# Fitting a helical minibinder to an IrrE-like domain

A methionine on one of the target's strands sat amid the binding site, touched by both helices of the binder. The target was an IrrE N-terminal-like domain-containing protein from a Clostridiaceae bacterium, and the binder was a 66-residue miniprotein. All structures and changes in binding described here were predicted, not measured.

Target sequence: MSRFLELCQYAETRRIDIDYFPLGCLETLSMPVCGANAIAIGPAKIKSAADETYKLAHELGHCEYGGFYNAKSPLDLRGKREYKADVWAVQKILPFAELRSAILNGNREKWELAEHFDLPEDFISFALTYYPERKGYTIDAPEE

Starting binder sequence: SAEDYGLTEEQYEIVQQVAIQWIPRAVRRVVEEEGLTGDEAEARKRELAREAFREAARYMKNMHVR

Structure prediction before any mutation:
């Protein structure tokens, strides 16, 4: 089952609606509606299947962990909530064990990993920084 | 209108999509959970929909990055 379909199934179990409708200049939107979270993806702004999967994971990250913010929120809060959304996303769709396995099987460059996982290169870059710096994992060390 | 909520036309159009796509389903769920039926359910749905629309407009007014 694709990562995208797994995310859709996850959203269903969490009672998080996913809809596609025009969002003007916005690529995505998530917010609570009557106490339940909902996600919209702007179909005109989807660049690829990889981009779509990342967008859904990121918005779910807002719903589940990163929280929401607005124009009145301090800039450092906005950055923290965006970061937390990506932290949730990376652990959900690019777990360290899978990333490590792909690297050990010969996918060493960011573009190779992006193609292997069908995820955007920028998201691969995030994962490669996040796991060593924030979790203390090493990719090329023997198993502990 | 957009002006009534302090929104740009683009922001208002997004709020209208929220009202079409999300609010009816969301209010239906709440009314079912409250166990309401008939005219009482319909009145409650209208109240919830108006509140949800205002909340979406407030959220959209302050949303500009994603």
């Amino acid at each position: 089952m694709s990562r995208f379909l797994e995310l859709c199934q996850y959203a269903e179990t969490r009672r998080i609606d996913i809809d596609y409708f025009p969002l003007g200049c916005l690529e995505t939107l998530s917010m609570p509606v009557c106490g339940a979270n909902a996600i919209a993806i702007g179909p005109a702004k989807i660049k690829s299947a990889a981009d779509e999967t990342y967008k859904l994971a990121h918005e779910l990250g807002h719903c589940e962990y990163g929280g929401f913010y607005n124009a009145k929120s301090p800039l450092d809060l906005r950055g923290k909530r965006e970061y937390k959304a990506d932290v949730w996303a990376v652990q959900k769709i690019l777990p360290f064990a899978e990333l490590r396995s792909a690297i050990l099987n010969g996918n060493r460059e960011k573009w190779e990993l992006a193609e292997h996982f069908d995820l955007p290169e920028d998201f691969i870059s995030f994962a490669l920084t996040y796991y060593p710096e924030r979790k203390g994992y090493t990719i090329d060390a023997p198993e502990e | 209108s957009a002006e009534d909520y302090g929104l740009t036309e683009e922001q208002y159009e997004i709020v209208q999509q929220v009202a079409i796509q999300w609010i009816p389903r969301a209010v239906r769920r709440v009314v079912e959970e409250e166990g309401l039926t008939g005219d009482e359910a319909e009145a409650r749905k209208r109240e919830l929909a108006r509140e949800a629309f205002r909340e979406a407009a407030r959220y959209m007014k302050n949303m500009h990055v994603r």

The binder's first helix laid Trp22 against a largely hydrophobic patch of the target that included Phe21, Leu29, Met31 and Val33, and hydrogen-bonded it to target Asp19. The second helix and the tail after it reached toward target residues 69 to 72. Each mutant was made from, and compared with, the best design so far, called the incumbent. Mutated residues always belong to the binder.

## The helices and the target's strands

The first mutant had glutamate in place of Ala26, which rested on target Val33 and Cys34, and glycine in place of Ala56, which touched target Met31. It underperformed in silico. Glu26 kept the packing but lay near the like charge of target Asp17, whose salt bridge to binder Arg29 disappeared, and Gly56 hardly reached Met31. Repulsion or lost packing could have been responsible.

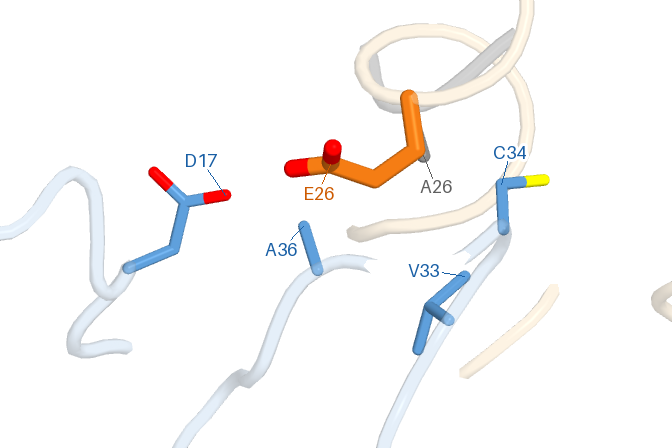
Glutamate in place of Ala26 near target Asp17, Val33 and Cys34, with the old side chain gray, the new one orange and target residues blue. Each close-up shows one of several predicted models, with close polar atoms joined by dashes; a bond that most other predictions lack is treated as absent in the text.

Next came glutamine in place of Glu10, which lay against target Gly24 and hydrogen-bonded to the Cys25 backbone, with glutamate in place of Arg25, which formed salt bridges to target Asp17 and Asp19. Predicted affinity was about the same, and the incumbent stayed. Gln10 kept the packing without the hydrogen bond, while Glu25 made no stable contact, suggesting that these polar links contributed little.

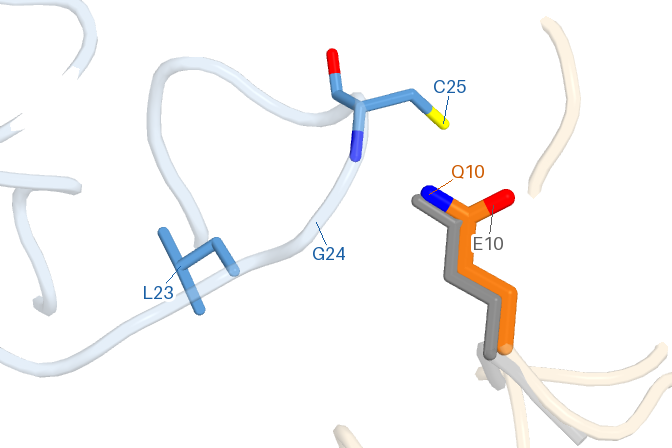
Glutamine in place of Glu10, beside target Leu23, Gly24 and Cys25.

Glycine in place of Ile14, which touched target Leu23 and Leu26, was paired with serine in place of Gln17, which touched target Phe21. The mutant was level by the score and was not kept. Gly14 made little contact, but Ser17 stayed on Phe21 and hydrogen-bonded to the backbone of target Pro22, perhaps offsetting the loss.

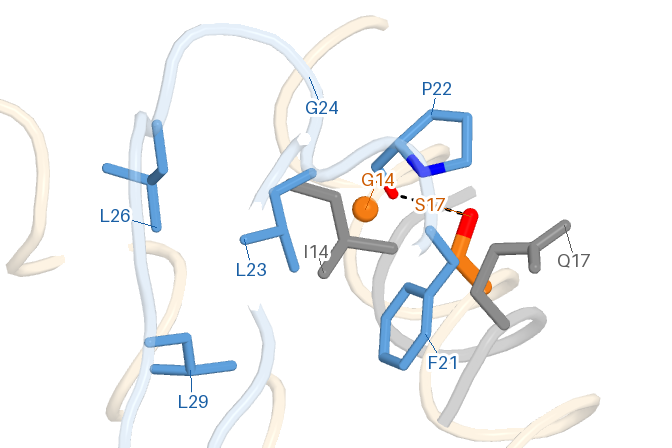
Glycine in place of Ile14 and serine in place of Gln17, near target Phe21, Pro22, Leu23 and Leu26.

On the second helix, histidine in place of Tyr59 accompanied arginine in place of Lys61. The tyrosine had touched target Leu29 and Met31 and hydrogen-bonded to the Ser30 backbone, whereas the lysine had no lasting partner. The modelled interface was no better or worse, leaving the incumbent in place. His59 retained only Met31, which may have sufficed, and Arg61 remained unengaged.

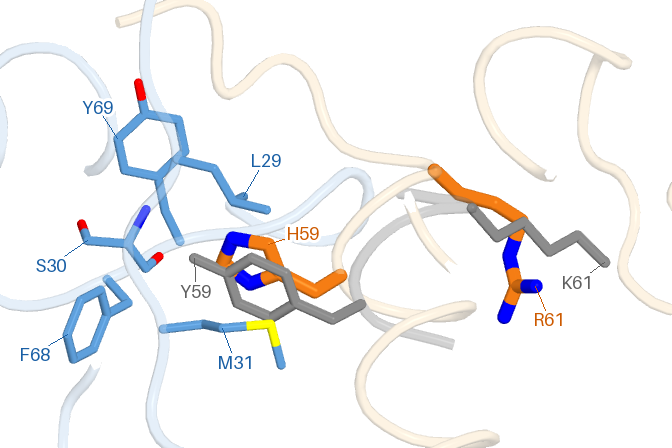
Histidine in place of Tyr59 and arginine in place of Lys61, with target Leu29, Ser30, Met31 and Tyr69.

Glutamate in place of Arg29 reversed a charge that paired with target Asp17 but also lay near target Arg15. Predicted affinity was lower. Glu29 merely grazed Arg15, and binder Trp22, Arg25 and Ala26 each lost some packing. An acid probably suited the neighbourhood of Asp17 poorly.

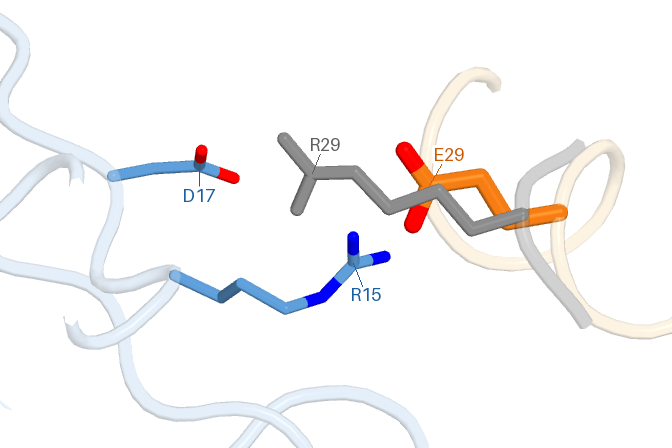
Glutamate in place of Arg29, near target Arg15 and Asp17.

## The tail and the target's loops

The tail received tyrosine in place of Met63, which only brushed target Leu26, Leu29 and Ala71, and proline in place of Val65, which had no stable contact. This mutant outperformed the starting design in silico and became the incumbent. Tyr63 settled on both leucines and hydrogen-bonded to the backbone of target Thr28, while Pro65 met Leu26. The aromatic ring may have covered the hydrophobic surface better and the proline stiffened the tail, but their contributions could not be separated.

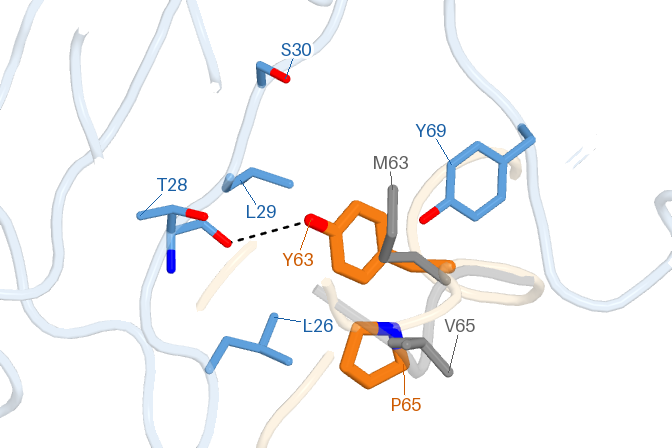
Tyrosine in place of Met63 and proline in place of Val65, by target Leu26, Thr28 and Leu29.

Between them, valine in place of His64 removed a ring that touched target Tyr69, Asn70 and Arg78. The modelled interface improved, and this mutant took over as incumbent, carrying Tyr63 and Pro65 with it. Val64 held Tyr69 and Asn70 and exchanged Arg78 for Ala71, while binder Val18 gained contact with target Met31. A compact, branched, nonpolar side chain apparently fitted this loop better.

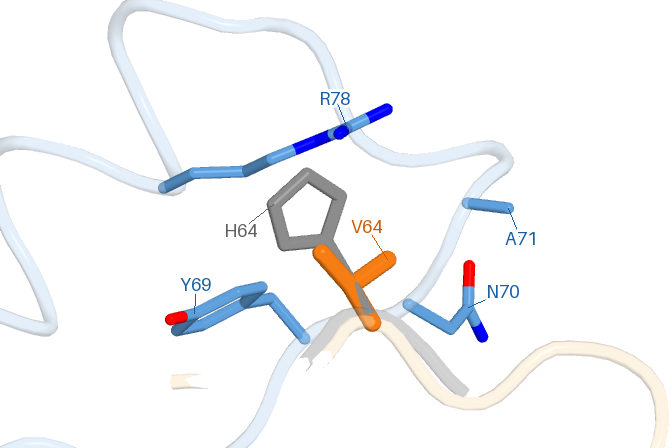
Valine in place of His64, among target Tyr69, Asn70, Ala71 and Arg78.

## The hydrophobic surface and its rim

Phenylalanine in place of Ile14 enlarged a residue that by then touched only target Leu23. The mutant was far less likely to bind, by the model. Phe14 reached target Leu26 as well, but binder Glu10 lost its hold on target Gly24 and Cys25. Since glycine had been tolerated here in a double mutant, excess bulk was the likely problem.

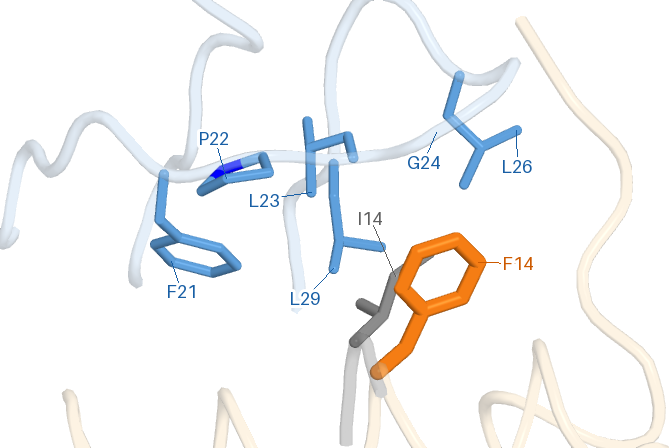
Phenylalanine in place of Ile14, near target Leu23, Gly24 and Leu26.

Leucine in place of Ala56, now scarcely touching target Met31, was combined with methionine in place of Tyr63, which held the two target leucines and the Thr28 backbone. Predicted affinity was much lower. Leu56 made no more of Met31 than alanine had, Met63 kept the leucines but lacked the hydrogen bond, and binder Glu10 again lost its contacts. The missing tyrosine was a plausible cause, although Leu56 could have contributed.

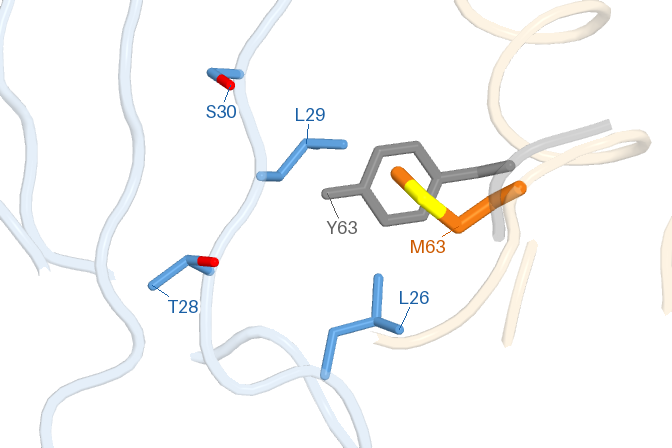
Methionine in place of Tyr63, beside target Leu26, Thr28 and Leu29.

Another mutant carried histidine in place of Asn62, which touched target Asn70 and shared a backbone hydrogen bond with Ala71, and serine in place of Arg66, which now formed a salt bridge with target Glu82. It matched the incumbent in silico without displacing it. The histidine preserved both contacts and added target Lys72, while Ser66 only skimmed its surroundings. Either the salt bridge mattered little or the histidine compensated.

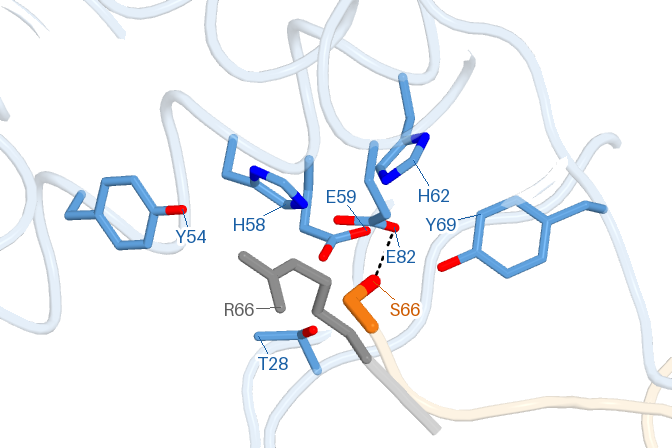
Serine in place of Arg66, near target Glu59, His62, Tyr69 and Glu82.

Phenylalanine in place of Met60 altered a side chain resting on target Leu29. The modelled interface deteriorated sharply. Phe60 still touched Leu29, and although binder Val18 lost target Met31, other contacts appeared, so the contacts did not explain the size of the drop. A rigid ring may have fitted less readily than flexible methionine.

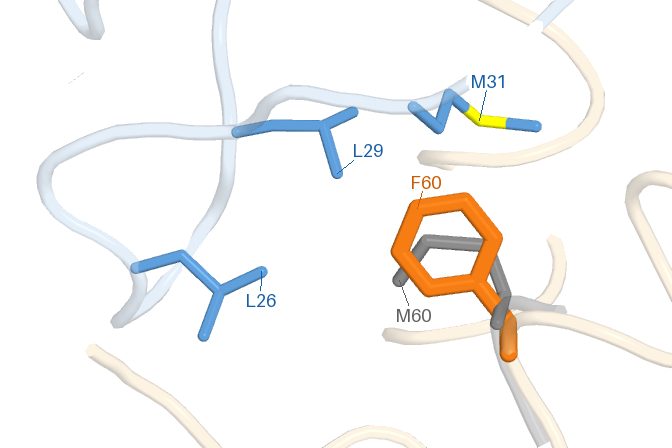
Phenylalanine in place of Met60, with target Leu26, Leu29 and Met31.

Glutamate in place of Gln17, on target Phe21, came with isoleucine in place of Val30, which just reached target Cys34. Predicted affinity hardly moved, and neither mutation was retained. Glu17 stayed on Phe21 and Ile30 made fuller contact with Cys34, suggesting that these rim positions accepted conservative changes.

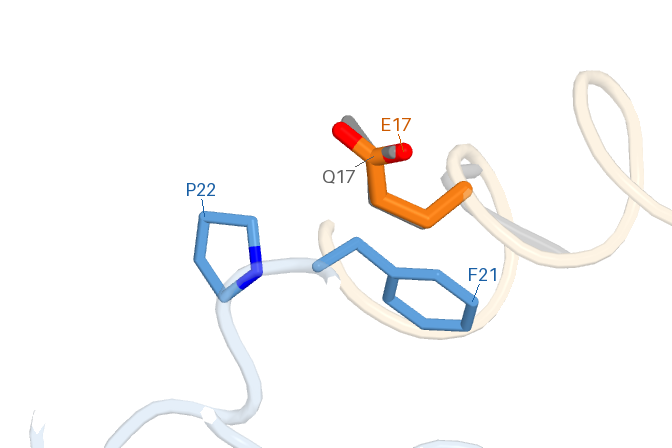
Glutamate in place of Gln17, beside target Phe21 and Pro22.

Lysine in place of Ile23 changed a residue with only a glancing contact to target Val33. This mutant was markedly inferior by the score. Lys23 found no stable partner, but so small a loss of contact hardly explained the result. Isoleucine may have supported the binder's own helical packing, which a charged side chain would disturb.

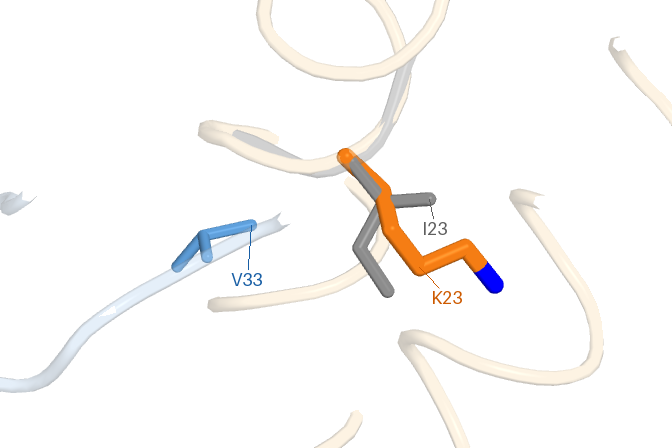
Lysine in place of Ile23, near target Val33.

## The charged edges and the leucine pair

Leucine in place of Arg66 removed the partner of target Glu82. Predicted affinity was lower, and Leu66 lay against target Tyr69 instead. Serine had also given up the salt bridge, without a net penalty, so either its accompanying histidine had compensated or a hydrophobic side chain suited this polar edge poorly.

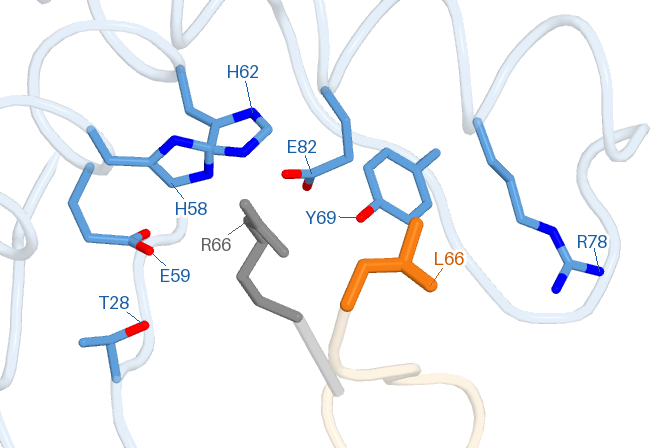
Leucine in place of Arg66, near target Tyr69, Arg78 and Glu82.

Histidine in place of Arg25, then paired with target Asp17, was tested with methionine in place of Tyr63, the residue spanning target Leu26, Thr28 and Leu29. The mutant underperformed badly in silico. His25 made only faint contact with Asp17, and Met63 retained just Leu26. Suspicion fell on the methionine, which this mutant shared with an earlier steep decline.

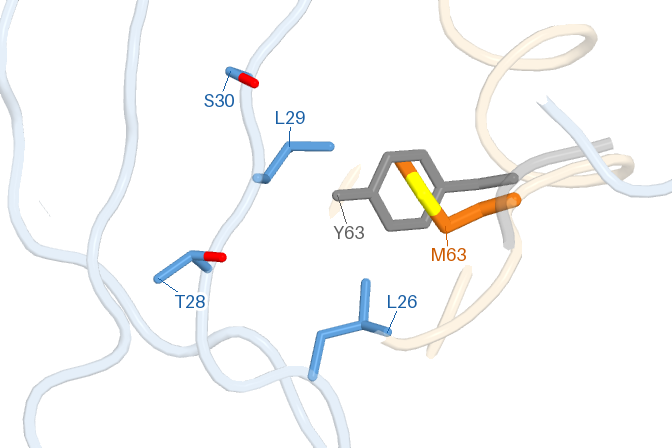
Methionine in place of Tyr63, with target Leu26, Thr28, Leu29 and Ser30.

Leucine in place of Ile23, at the fringe of target Val33, was joined by tyrosine in place of Met60, on target Leu29. Predicted affinity was far lower. Leu23 remained marginal, Tyr60 shifted to target Leu26, and binder Glu10 and Val18 lost packing. This agreed with a poor fit for rings at position 60, though Leu23 could not be cleared.

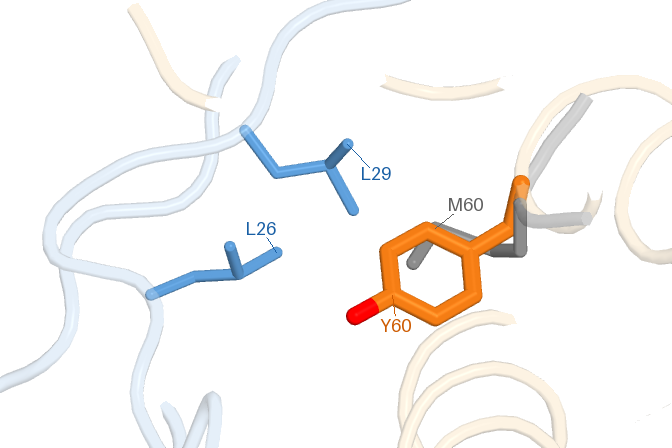
Tyrosine in place of Met60, near target Leu26 and Leu29.

Aspartate in place of Tyr63 was a single mutation at the contact with target Leu26, Leu29 and the Thr28 backbone. The modelled interface deteriorated greatly. Asp63 abandoned all of these for target Asn70, and binder Asn62 and Val64 each lost a contact. A short, charged side chain presumably could neither cover the leucines nor reach Thr28.

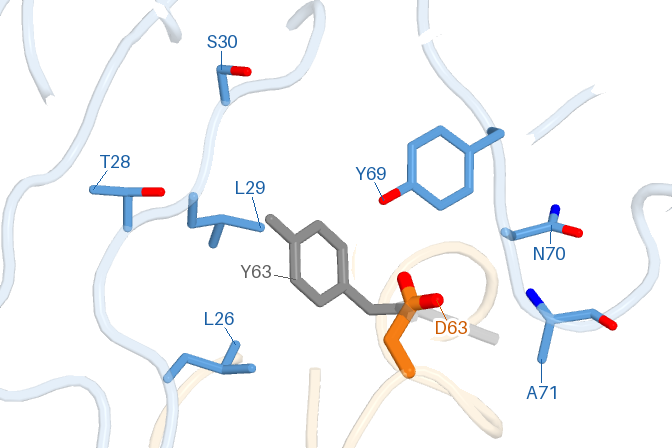
Aspartate in place of Tyr63, with target Leu26, Thr28, Leu29 and Asn70.

Asparagine in place of Arg25 removed the charge that paired with target Asp17. The mutant was about as likely to bind, by the model, and the incumbent stood. Asn25 made no lasting contact, implying that the salt bridge was dispensable, perhaps because water competes well for charges at an interface's edge.

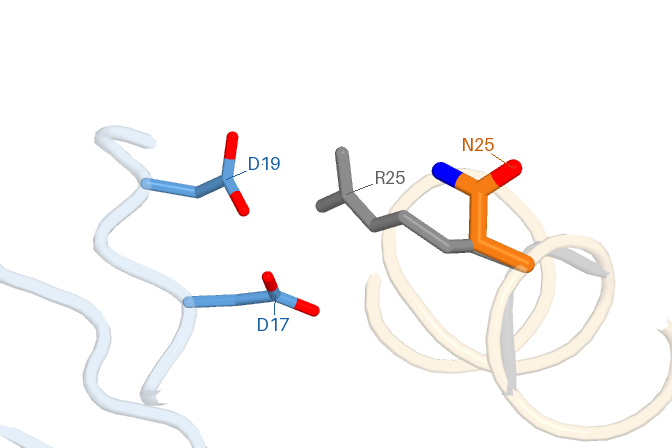
Asparagine in place of Arg25, near target Asp17 and Asp19.

Histidine in place of Arg25 was also tried alone against target Asp17. It was on a par by the score and was not adopted. His25 touched Asp17 and hydrogen-bonded to it. This tolerance pointed to Met63 as the main cause of the decline when the two mutations were combined.

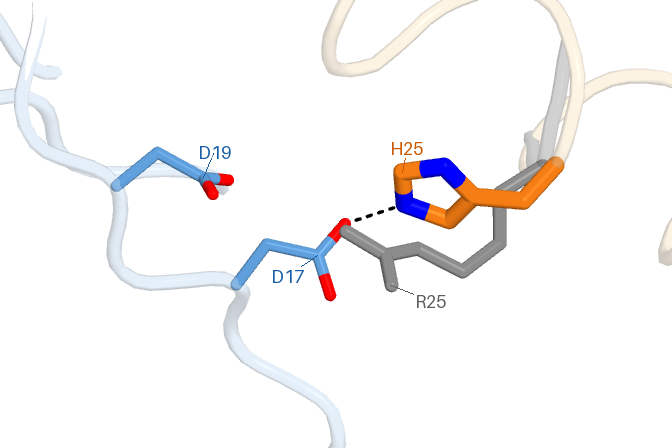
Histidine in place of Arg25, beside target Asp17 and Asp19.

## The whole interface

The best design carried tyrosine in place of Met63, valine in place of His64 and proline in place of Val65. It far outperformed the starting design in silico, and its interface was predicted with confidence.

Final binder sequence: SAEDYGLTEEQYEIVQQVAIQWIPRAVRRVVEEEGLTGDEAEARKRELAREAFREAARYMKNYVPR

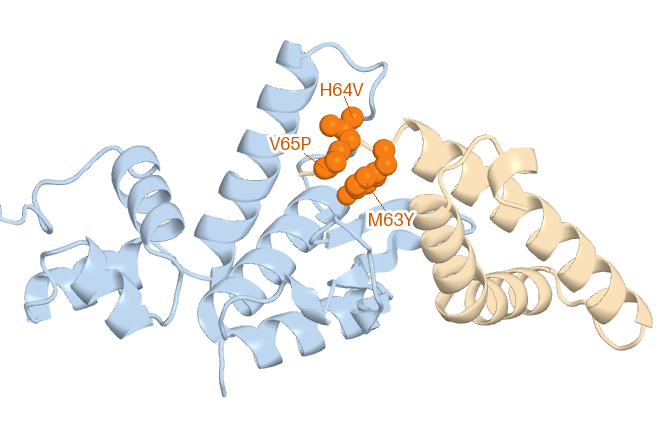
The final complex, with the target pale blue, the binder pale orange and the side chains that differ from the start as orange spheres.

The predictions favored a binder that covered the target's hydrophobic surface and hydrogen-bonded to its backbone. Binder Trp22 appeared to anchor the patch around target Met31, although it was never mutated. The clearest preferences lay in the tail: tyrosine at 63 for target Leu26, Leu29 and the Thr28 backbone, and valine at 64 for target Tyr69 to Ala71. Proline at 65 added packing on Leu26 but was never tested alone.

Elsewhere on the binder, the predictions favored keeping methionine at 60, isoleucine at 23 and a polar residue at 66, while positions 17 and 25 accepted varied polar side chains. They argued against aromatic bulk at 14 and 60, lysine at 23, methionine or aspartate at 63, and an acid at 29, and possibly at 26, near target Asp17.